Designing a minibinder against MopA

This site on the molybdenum-pterin-binding protein MopA, from Pseudomonadota, poses a mixed chemical problem. It presents a strand with backbone groups available for hydrogen bonding, several positively charged side chains, and nonpolar patches on nearby helices and loops. A 69-residue minibinder has to meet them with one small fold.

Target sequence: MNKQLKIRITHGPNTAIGPGKADLLEAIIQQGSISKAAQAMNMSYRRAWELVNVMNEAFKSPLVSTSHGGSHGGGAQLTDLGNTVLQHYRNLETKVRQTAHEELNNIYKQLR

Starting binder: EIKIEIFLEDEEDEKEKQRLYERAKRLEKEGKMTKEQAERARDAIFDYYSGDHSTFNPKEYLEKFLGNQ

Predicted complex (target, then binder):
């Protein structure tokens, strides 16, 4: 199958979490800073911060927190809520794909 | 108010995303885009293909630079 199910959850004016924002959260875990996460994802530091701010405003409390740093800024990590949201989002992706795969494949075969 | 969208992403969209990243890299190296313009292009590619369904078309943006010296 050459198509992949993606899930976007919107609350208010912006997407609260979706494929790109979830990938950014994982990049922050792996890289330990927003600057390095942005580089890994081919986006500007400014854009990465904008996405973090959108997520931190969309949920009951922030998903990402930053540590006070030295001359080149501090680190970043997920909060407990951030880890919880990311884990549920990835579990949701997995369950939807597993459940939907066969039925979607059978429908796709009937498309022109 | 919560909205949930489930949508399909085509493998060709991922290939096109990768082609656009390479085009931006090449244009910057050739001096046809400034560093800031290339950065804007990469942000636009990300926004368009990776989540928030941006209406800013990164392909059209990059095409503006194909003839630059």
């Amino acid at each position: 199958m050459n198509k992949q199910l993606k899930i976007r959850i919107t609350h208010g004016p912006n997407t609260a979490i979706g494929p790109g924002k979830a990938d950014l959260l994982e990049a922050i875990i792996q890289q330990g800073s927003i600057s390095k996460a942005a580089q890994a994802m081919n986006m500007s530091y400014r854009r990465a911060w904008e996405l973090v701010n959108v997520m931190n405003e969309a949920f009951k409390s922030p998903l990402v927190s930053t540590s006070h740093g030295g001359s080149h800024g501090g680190g970043a990590q997920l909060t407990d809520l951030g880890n919880t949201v990311l884990q549920h989002y990835r579990n949701l992706e997995t369950k939807v794909r597993q459940t939907a795969h066969e039925e979607l494949n059978n429908i796709y075969k009937q498309l022109r | 108010e919560i909205k949930i969208e489930i949508f399909l992403e085509d493998e060709e969209d991922e290939k096109e995303k990768q082609r656009l990243y390479e085009r931006a890299k090449r244009l910057e190296k050739e001096g046809k885009m400034t560093k800031e313009q290339a950065e804007r292009a990469r942000d636009a590619i990300f926004d368009y293909y990776s989540g928030d369904h941006s209406t800013f078309n990164p392909k059209e943006y990059l095409e503006k630079f194909l003839g630059n010296q």

At the start, the binder's first strand pairs with the target strand around Lys6 and Arg8, while its second helix lies against target Met43, Ser44 and Arg47. Each round alters the parent sequence, meaning the best design so far. All structures and binding changes here are computed, not measured.

Is L8F predicted to be affinity-enhancing, affinity-reducing or affinity-neutral?

Result: Affinity-neutral, so the parent sequence stays. Leu8, on the binder strand, rests against target Lys3, Leu5 and Tyr108. Phenylalanine also reaches target His101, Leu104 and Asn105, but losses elsewhere, including binder Asp10's salt bridge to target Lys3, may offset the extra packing.

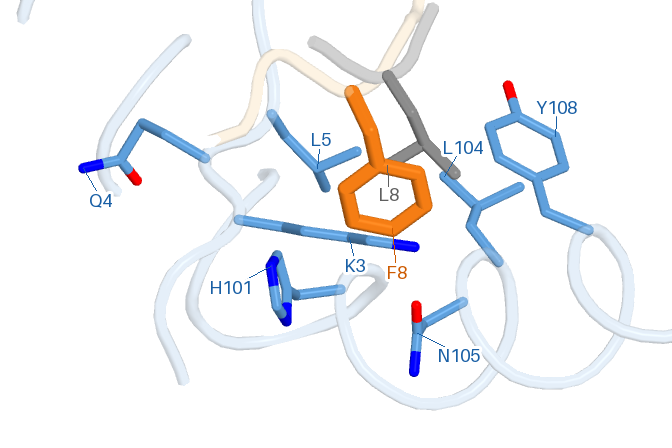
L8F is shown near target Leu5, His101 and Tyr108, with the old side chain gray, the new one orange and target residues blue. Here and below, any dashes link polar atoms that lie close in one sampled model; the description keeps to bonds found in a majority of the models.

In plain terms, does I4Q help or harm predicted binding?

Result: It harms, and is discarded. Binder Ile4, on the strand, only grazes target Ile7 and Arg8, and glutamine similarly brushes Arg8 and Ile9. These marginal contacts explain little, though isoleucine's stronger preference for strands may matter.

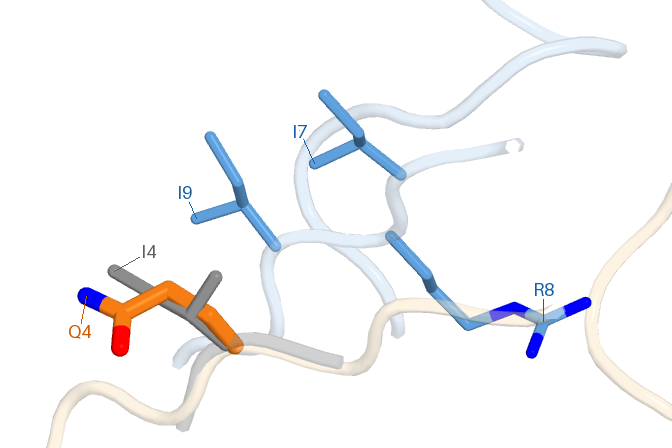
I4Q is shown with target Ile7, Arg8 and Ile9.

How do F46W and D47W together affect the computed thermodynamic favourability of binding?

Result: It goes down sharply. In the parent's second helix, Phe46 sits against target Gly20, Met41, Met43 and Leu51, and Asp47 forms a salt bridge with target Arg47. The variant cannot be placed reliably. Added bulk and lost charge are both plausible causes, which this round cannot separate.

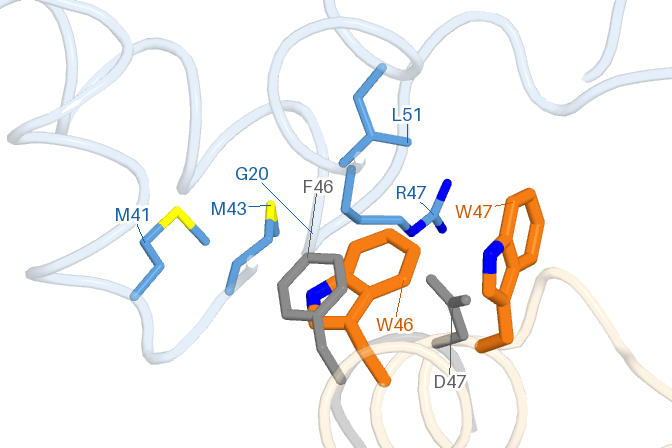
F46W and D47W are shown with target Gly20, Met41, Met43, Arg47 and Leu51.

Does D43S enhance predicted affinity, reduce it or leave it alone?

Result: It reduces it. Binder Asp43, in the second helix, hydrogen bonds to the backbone and side chain of target Ser44 and lies against target Arg47. The serine variant has no dependable modelled position, but a shorter, uncharged side chain probably cannot reproduce that arrangement.

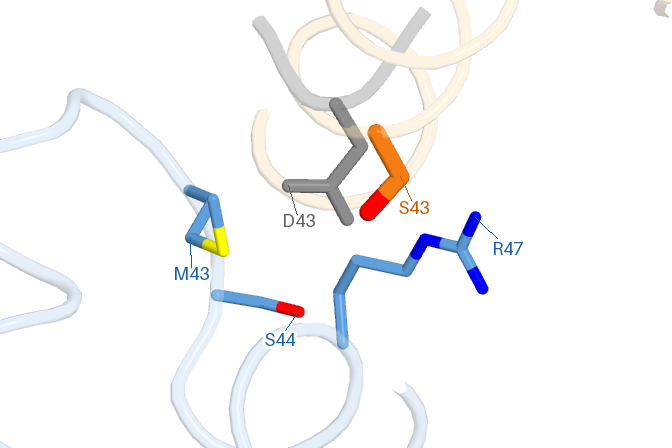
D43S is shown with target Met43, Ser44 and Arg47.

Do Y21R and D47W together help or harm modelled binding?

Result: They harm it greatly. In the parent, Tyr21 of the first helix touches target Asn42, and Asp47 pairs with target Arg47. How the variant docks is uncertain. Adding positive charge and removing negative charge may both suit this basic surface poorly.

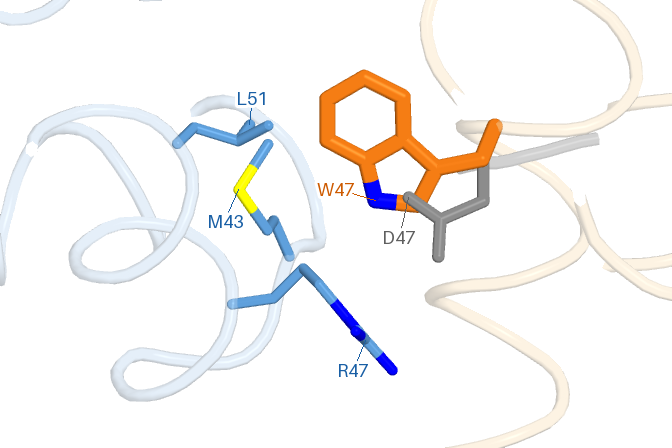
D47W is shown with target Met43, Arg47 and Leu51.

What does D47V alone do to the predicted favourability of binding?

Result: It goes down steeply, and no trustworthy bound arrangement emerges. Valine cannot replace binder Asp47's salt bridge to target Arg47, and it is a poor helix former. Since valine is small, bulk seems not to be the only hazard here.

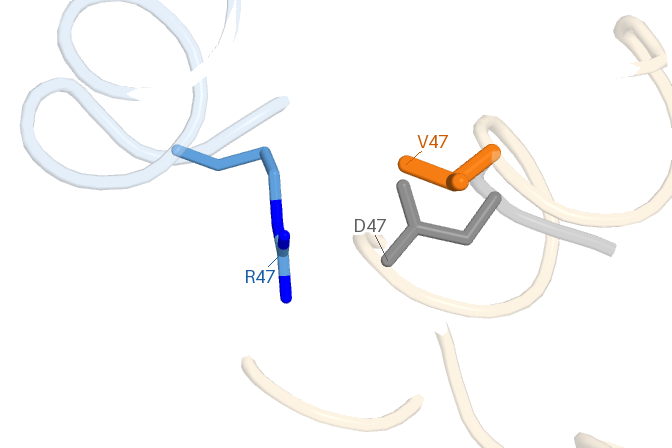
D47V is shown with target Arg47.

Is the pair K3E and L8V expected to be affinity-enhancing, affinity-reducing or affinity-neutral?

Result: Affinity-neutral, and neither is kept. Binder position 3 holds its hydrogen bond to target Thr10 despite the charge reversal, as suits a bond between backbones. Binder Val8 still touches target Lys3 but loses Leu5 and Tyr108, suggesting that this packing is dispensable.

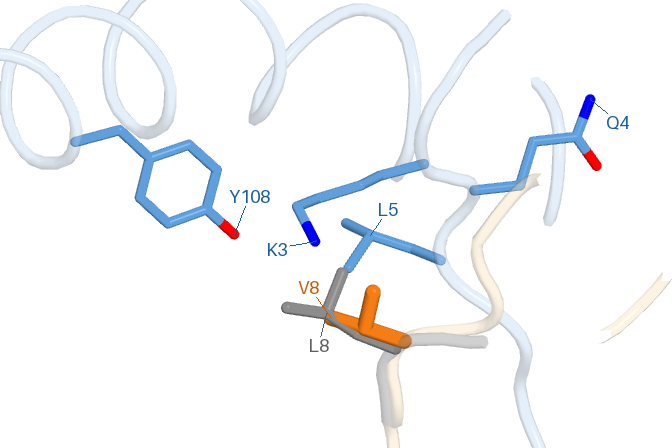
L8V is shown with target Lys3, Gln4, Leu5 and Tyr108.

Does D47E help or harm predicted binding?

Result: It harms, so the starting design remains the parent sequence. Glutamate keeps the salt bridge to target Arg47 and adds packing against it, while binder Glu39 loses contact with target Ser44. Charge alone appears insufficient, and aspartate's shorter reach may seat the helix better.

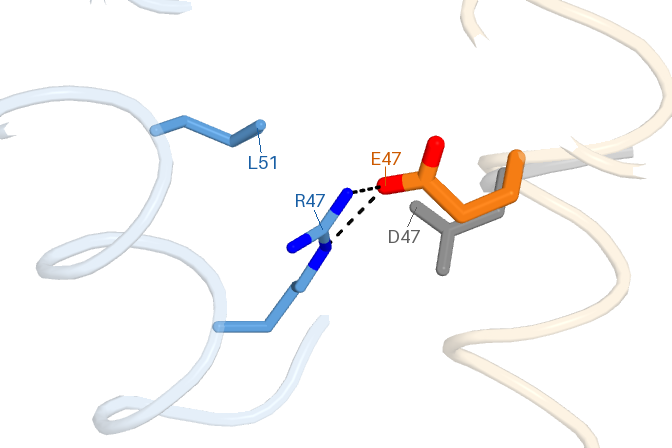
D47E is shown with target Arg47 and Leu51.

How does the computed favourability of binding respond to E11H with D47W?

Result: It falls a long way, leaving the binder's placement unresolved. In the parent, Glu11 of the first helix meets target Asn2 through packing and a backbone hydrogen bond. Removing the partner of target Arg47 could account for the fall, so histidine's own effect is unknown.

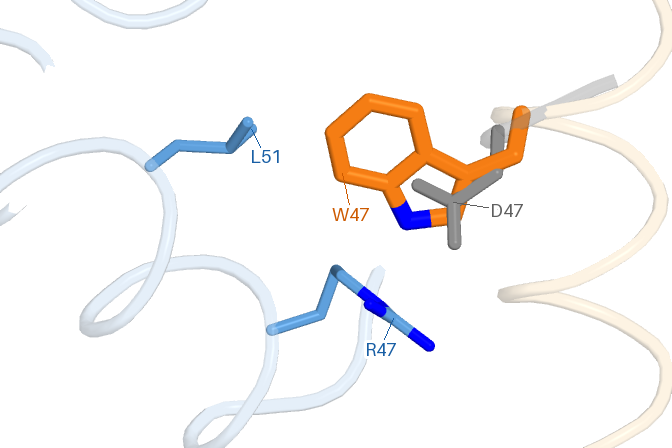
D47W is shown with target Arg47 and Leu51.

In predicted affinity, is F7W enhancing, reducing or neutral?

Result: Enhancing, and F7W enters the parent sequence. Like phenylalanine, tryptophan on the binder strand makes a backbone hydrogen bond with target Lys6 and lies against Lys6 and Arg8. Its larger ring also reaches target Ile7 and Pro19. That broader packing probably outweighs the loss of binder Glu9's salt bridge to target Lys6.

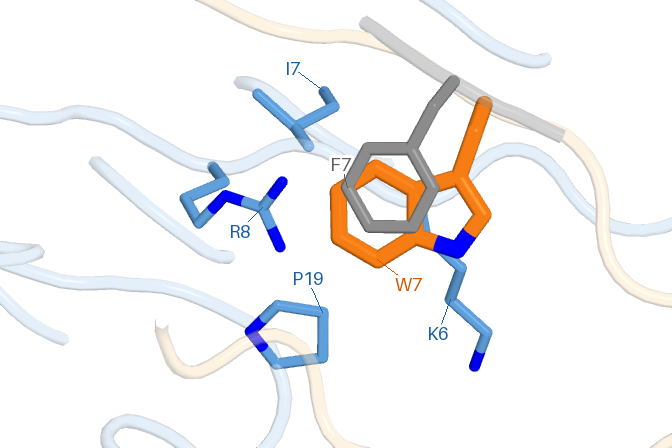
F7W is shown with target Lys6, Ile7, Arg8 and Pro19.

Is S50M expected to help or harm binding?

Result: Neither, really, so serine stays. This binder loop position keeps its backbone hydrogen bond to target Gly20, and methionine adds packing on Pro19 and Gly20. Nearby, binder Asp52 trades salt bridges with target Lys21 and Arg47 for a hydrogen bond to Thr15, perhaps cancelling any gain.

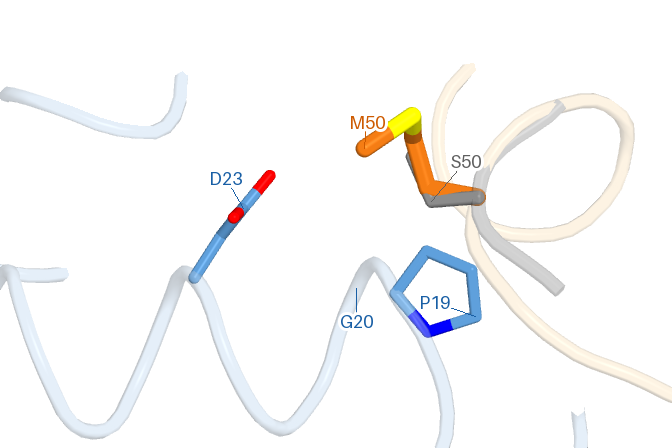
S50M is shown with target Pro19, Gly20 and Asp23.

How is the modelled favourability of binding affected by E5D?

Result: It is essentially unaffected, and binder Glu5 stays. Aspartate on the strand preserves the backbone hydrogen bond, packing and salt bridge with target Arg8, so either length seems to serve. Binder Asp52 loses its salt bridge to target Lys21 without evident cost.

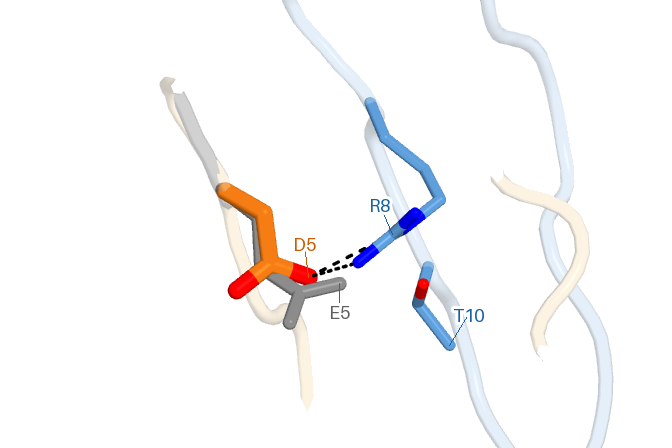
E5D is shown with target Arg8 and Thr10.

Does D47Y count as enhancing, reducing or neutral for predicted affinity?

Result: Strongly reducing. Tyrosine removes the binder charge that pairs with target Arg47, and the complex can no longer be modelled with confidence. Every uncharged replacement tried here accompanies a large loss, consistent with an important salt bridge.

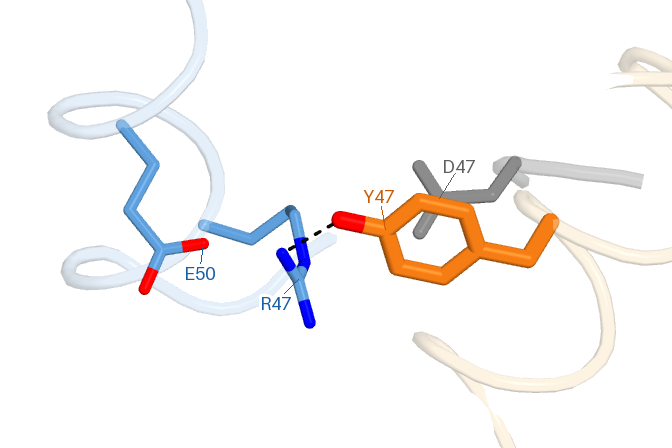
D47Y is shown with target Arg47 and Glu50.

Taken together, do E9K and F46L help or harm computed binding?

Result: They harm it badly. Binder Lys9 retains glutamate's backbone bond to target Gln4 and contact with Lys6, though it brings like charges together. Binder Leu46 keeps target Met43 but loses Gly20, Met41 and Leu51, and binder Asp52 loses its salt bridges. An underfilled nonpolar patch is a likely cause, although neither change is tested alone.

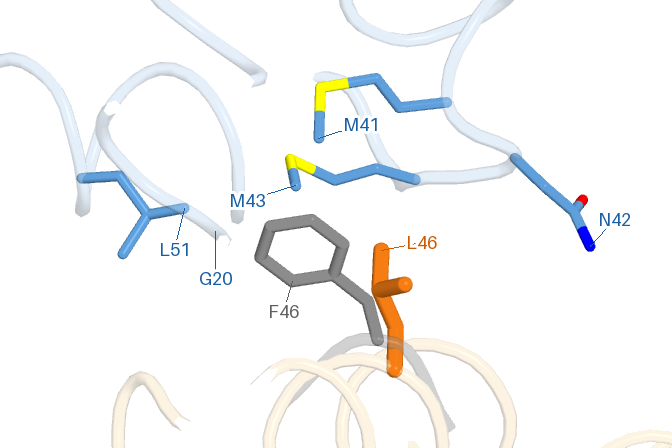
F46L is shown with target Gly20, Met41, Met43 and Leu51.

What happens to the predicted favourability of binding with D52E?

Result: It goes up, and D52E joins F7W in the parent sequence. In the binder loop, Asp52 forms salt bridges with target Lys21 and Arg47. Glutamate keeps the Lys21 bridge, gives up Arg47, and gains packing on target Leu51 and a backbone hydrogen bond to target Arg8. Binder Gly51 also bonds to target Thr15, so the extra length may let the loop settle better.

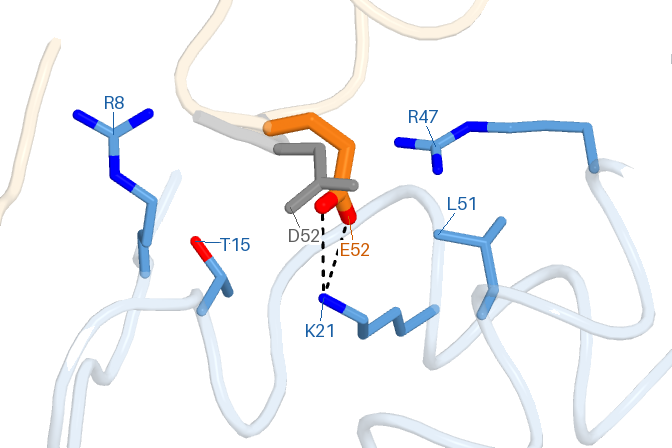
D52E is shown with target Arg8, Thr15, Lys21, Arg47 and Leu51.

Are L8K and E9D jointly predicted to be affinity-enhancing, affinity-reducing or affinity-neutral?

Result: Affinity-reducing, and both are dropped. Binder Lys8 keeps target Lys3 and Tyr108 but loses Leu5, while binder Asp9 loses the backbone hydrogen bond to target Gln4. The earlier valine variant gives up Leu5 without clear cost, so weaker strand pairing or the added positive charge seems a likelier cause.

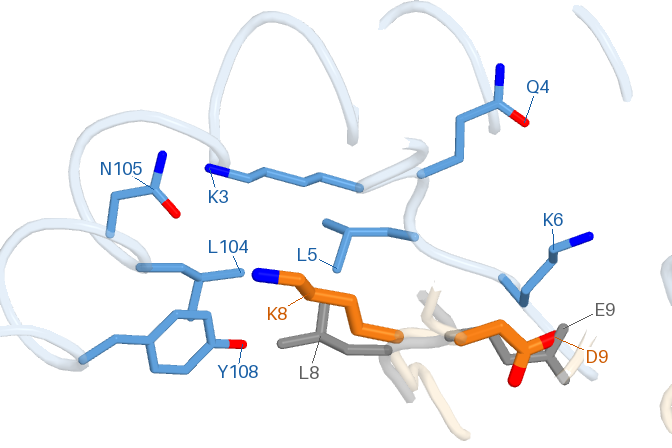
L8K and E9D are shown with target Lys3, Gln4, Leu5, Lys6 and Tyr108.

Do I6M and E39D help or harm predicted binding?

Result: They help, and both enter the parent sequence. On the binder strand, Met6 keeps isoleucine's contact with target Leu5 but loses Ile7. In the second helix, Asp39 sits against target Ser44, which the parent's glutamate only skims. Binder Glu1 also regains a backbone bond to target Gly12 that was lost with D52E. Closer helix contact may contribute, but neither change can be credited alone.

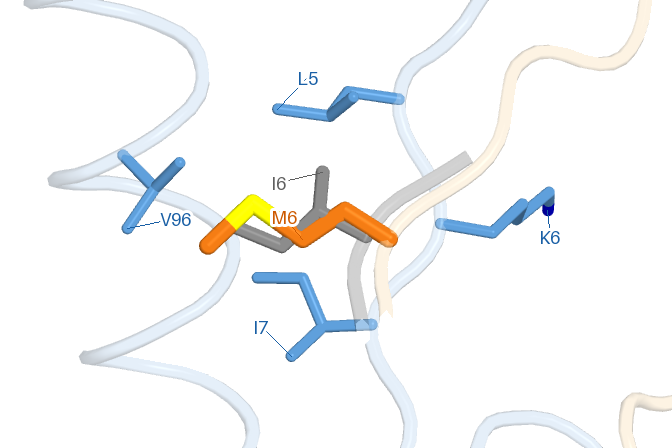
I6M is shown with target Leu5, Lys6, Ile7 and Val96.

How does E1S affect the computed favourability of binding?

Result: It is about the same, so binder Glu1 stays. Serine loses the backbone hydrogen bond to target Gly12 and makes only glancing contact with target Thr10, His11 and Gly12. This end of the binder probably contributes little.

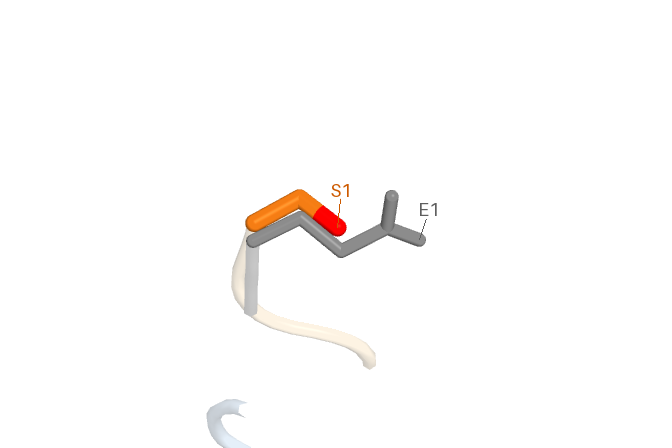
E1S is shown with no target residue close enough to draw.

The best design overall carries I6M, F7W, E39D and D52E. It is predicted to bind far better than the start, and its interface is modelled with confidence.

Final binder: EIKIEMWLEDEEDEKEKQRLYERAKRLEKEGKMTKEQADRARDAIFDYYSGEHSTFNPKEYLEKFLGNQ

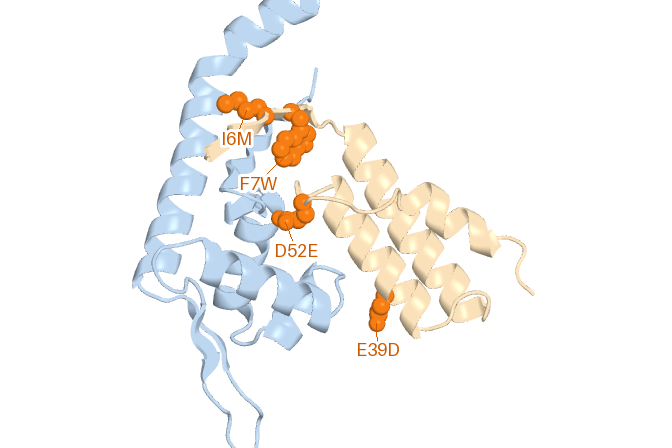
The whole final complex is shown with the target pale blue, the binder pale orange and the side chains that differ from the start as orange spheres.

The predictions favour a binder strand that pairs backbone to backbone with the target from Gln4 to Thr10. Along it, they prefer tryptophan at binder position 7, spreading across the target strand to Pro19, and isoleucine over glutamine at position 4. Either acidic residue at binder position 5 can meet target Arg8. Binder position 8 accepts nonpolar side chains of different sizes, and positions 1 and 3 appear tolerant.

On the binder's second helix, the predictions favour Asp43 for hydrogen bonding to target Ser44, Phe46 for covering the patch around target Met41, Met43 and Leu51, and Asp47 for pairing with target Arg47. In the following loop they prefer Glu52, which reaches target Lys21 and Leu51. Binder Met6 and Asp39 are supported as a pair.

The clearest thing to avoid is replacing binder Asp47, where even glutamate lowers predicted affinity. Serine at position 43 is also disfavoured. On the evidence of combined changes only, so are resizing Phe46 and placing lysine at position 8 alongside aspartate at position 9.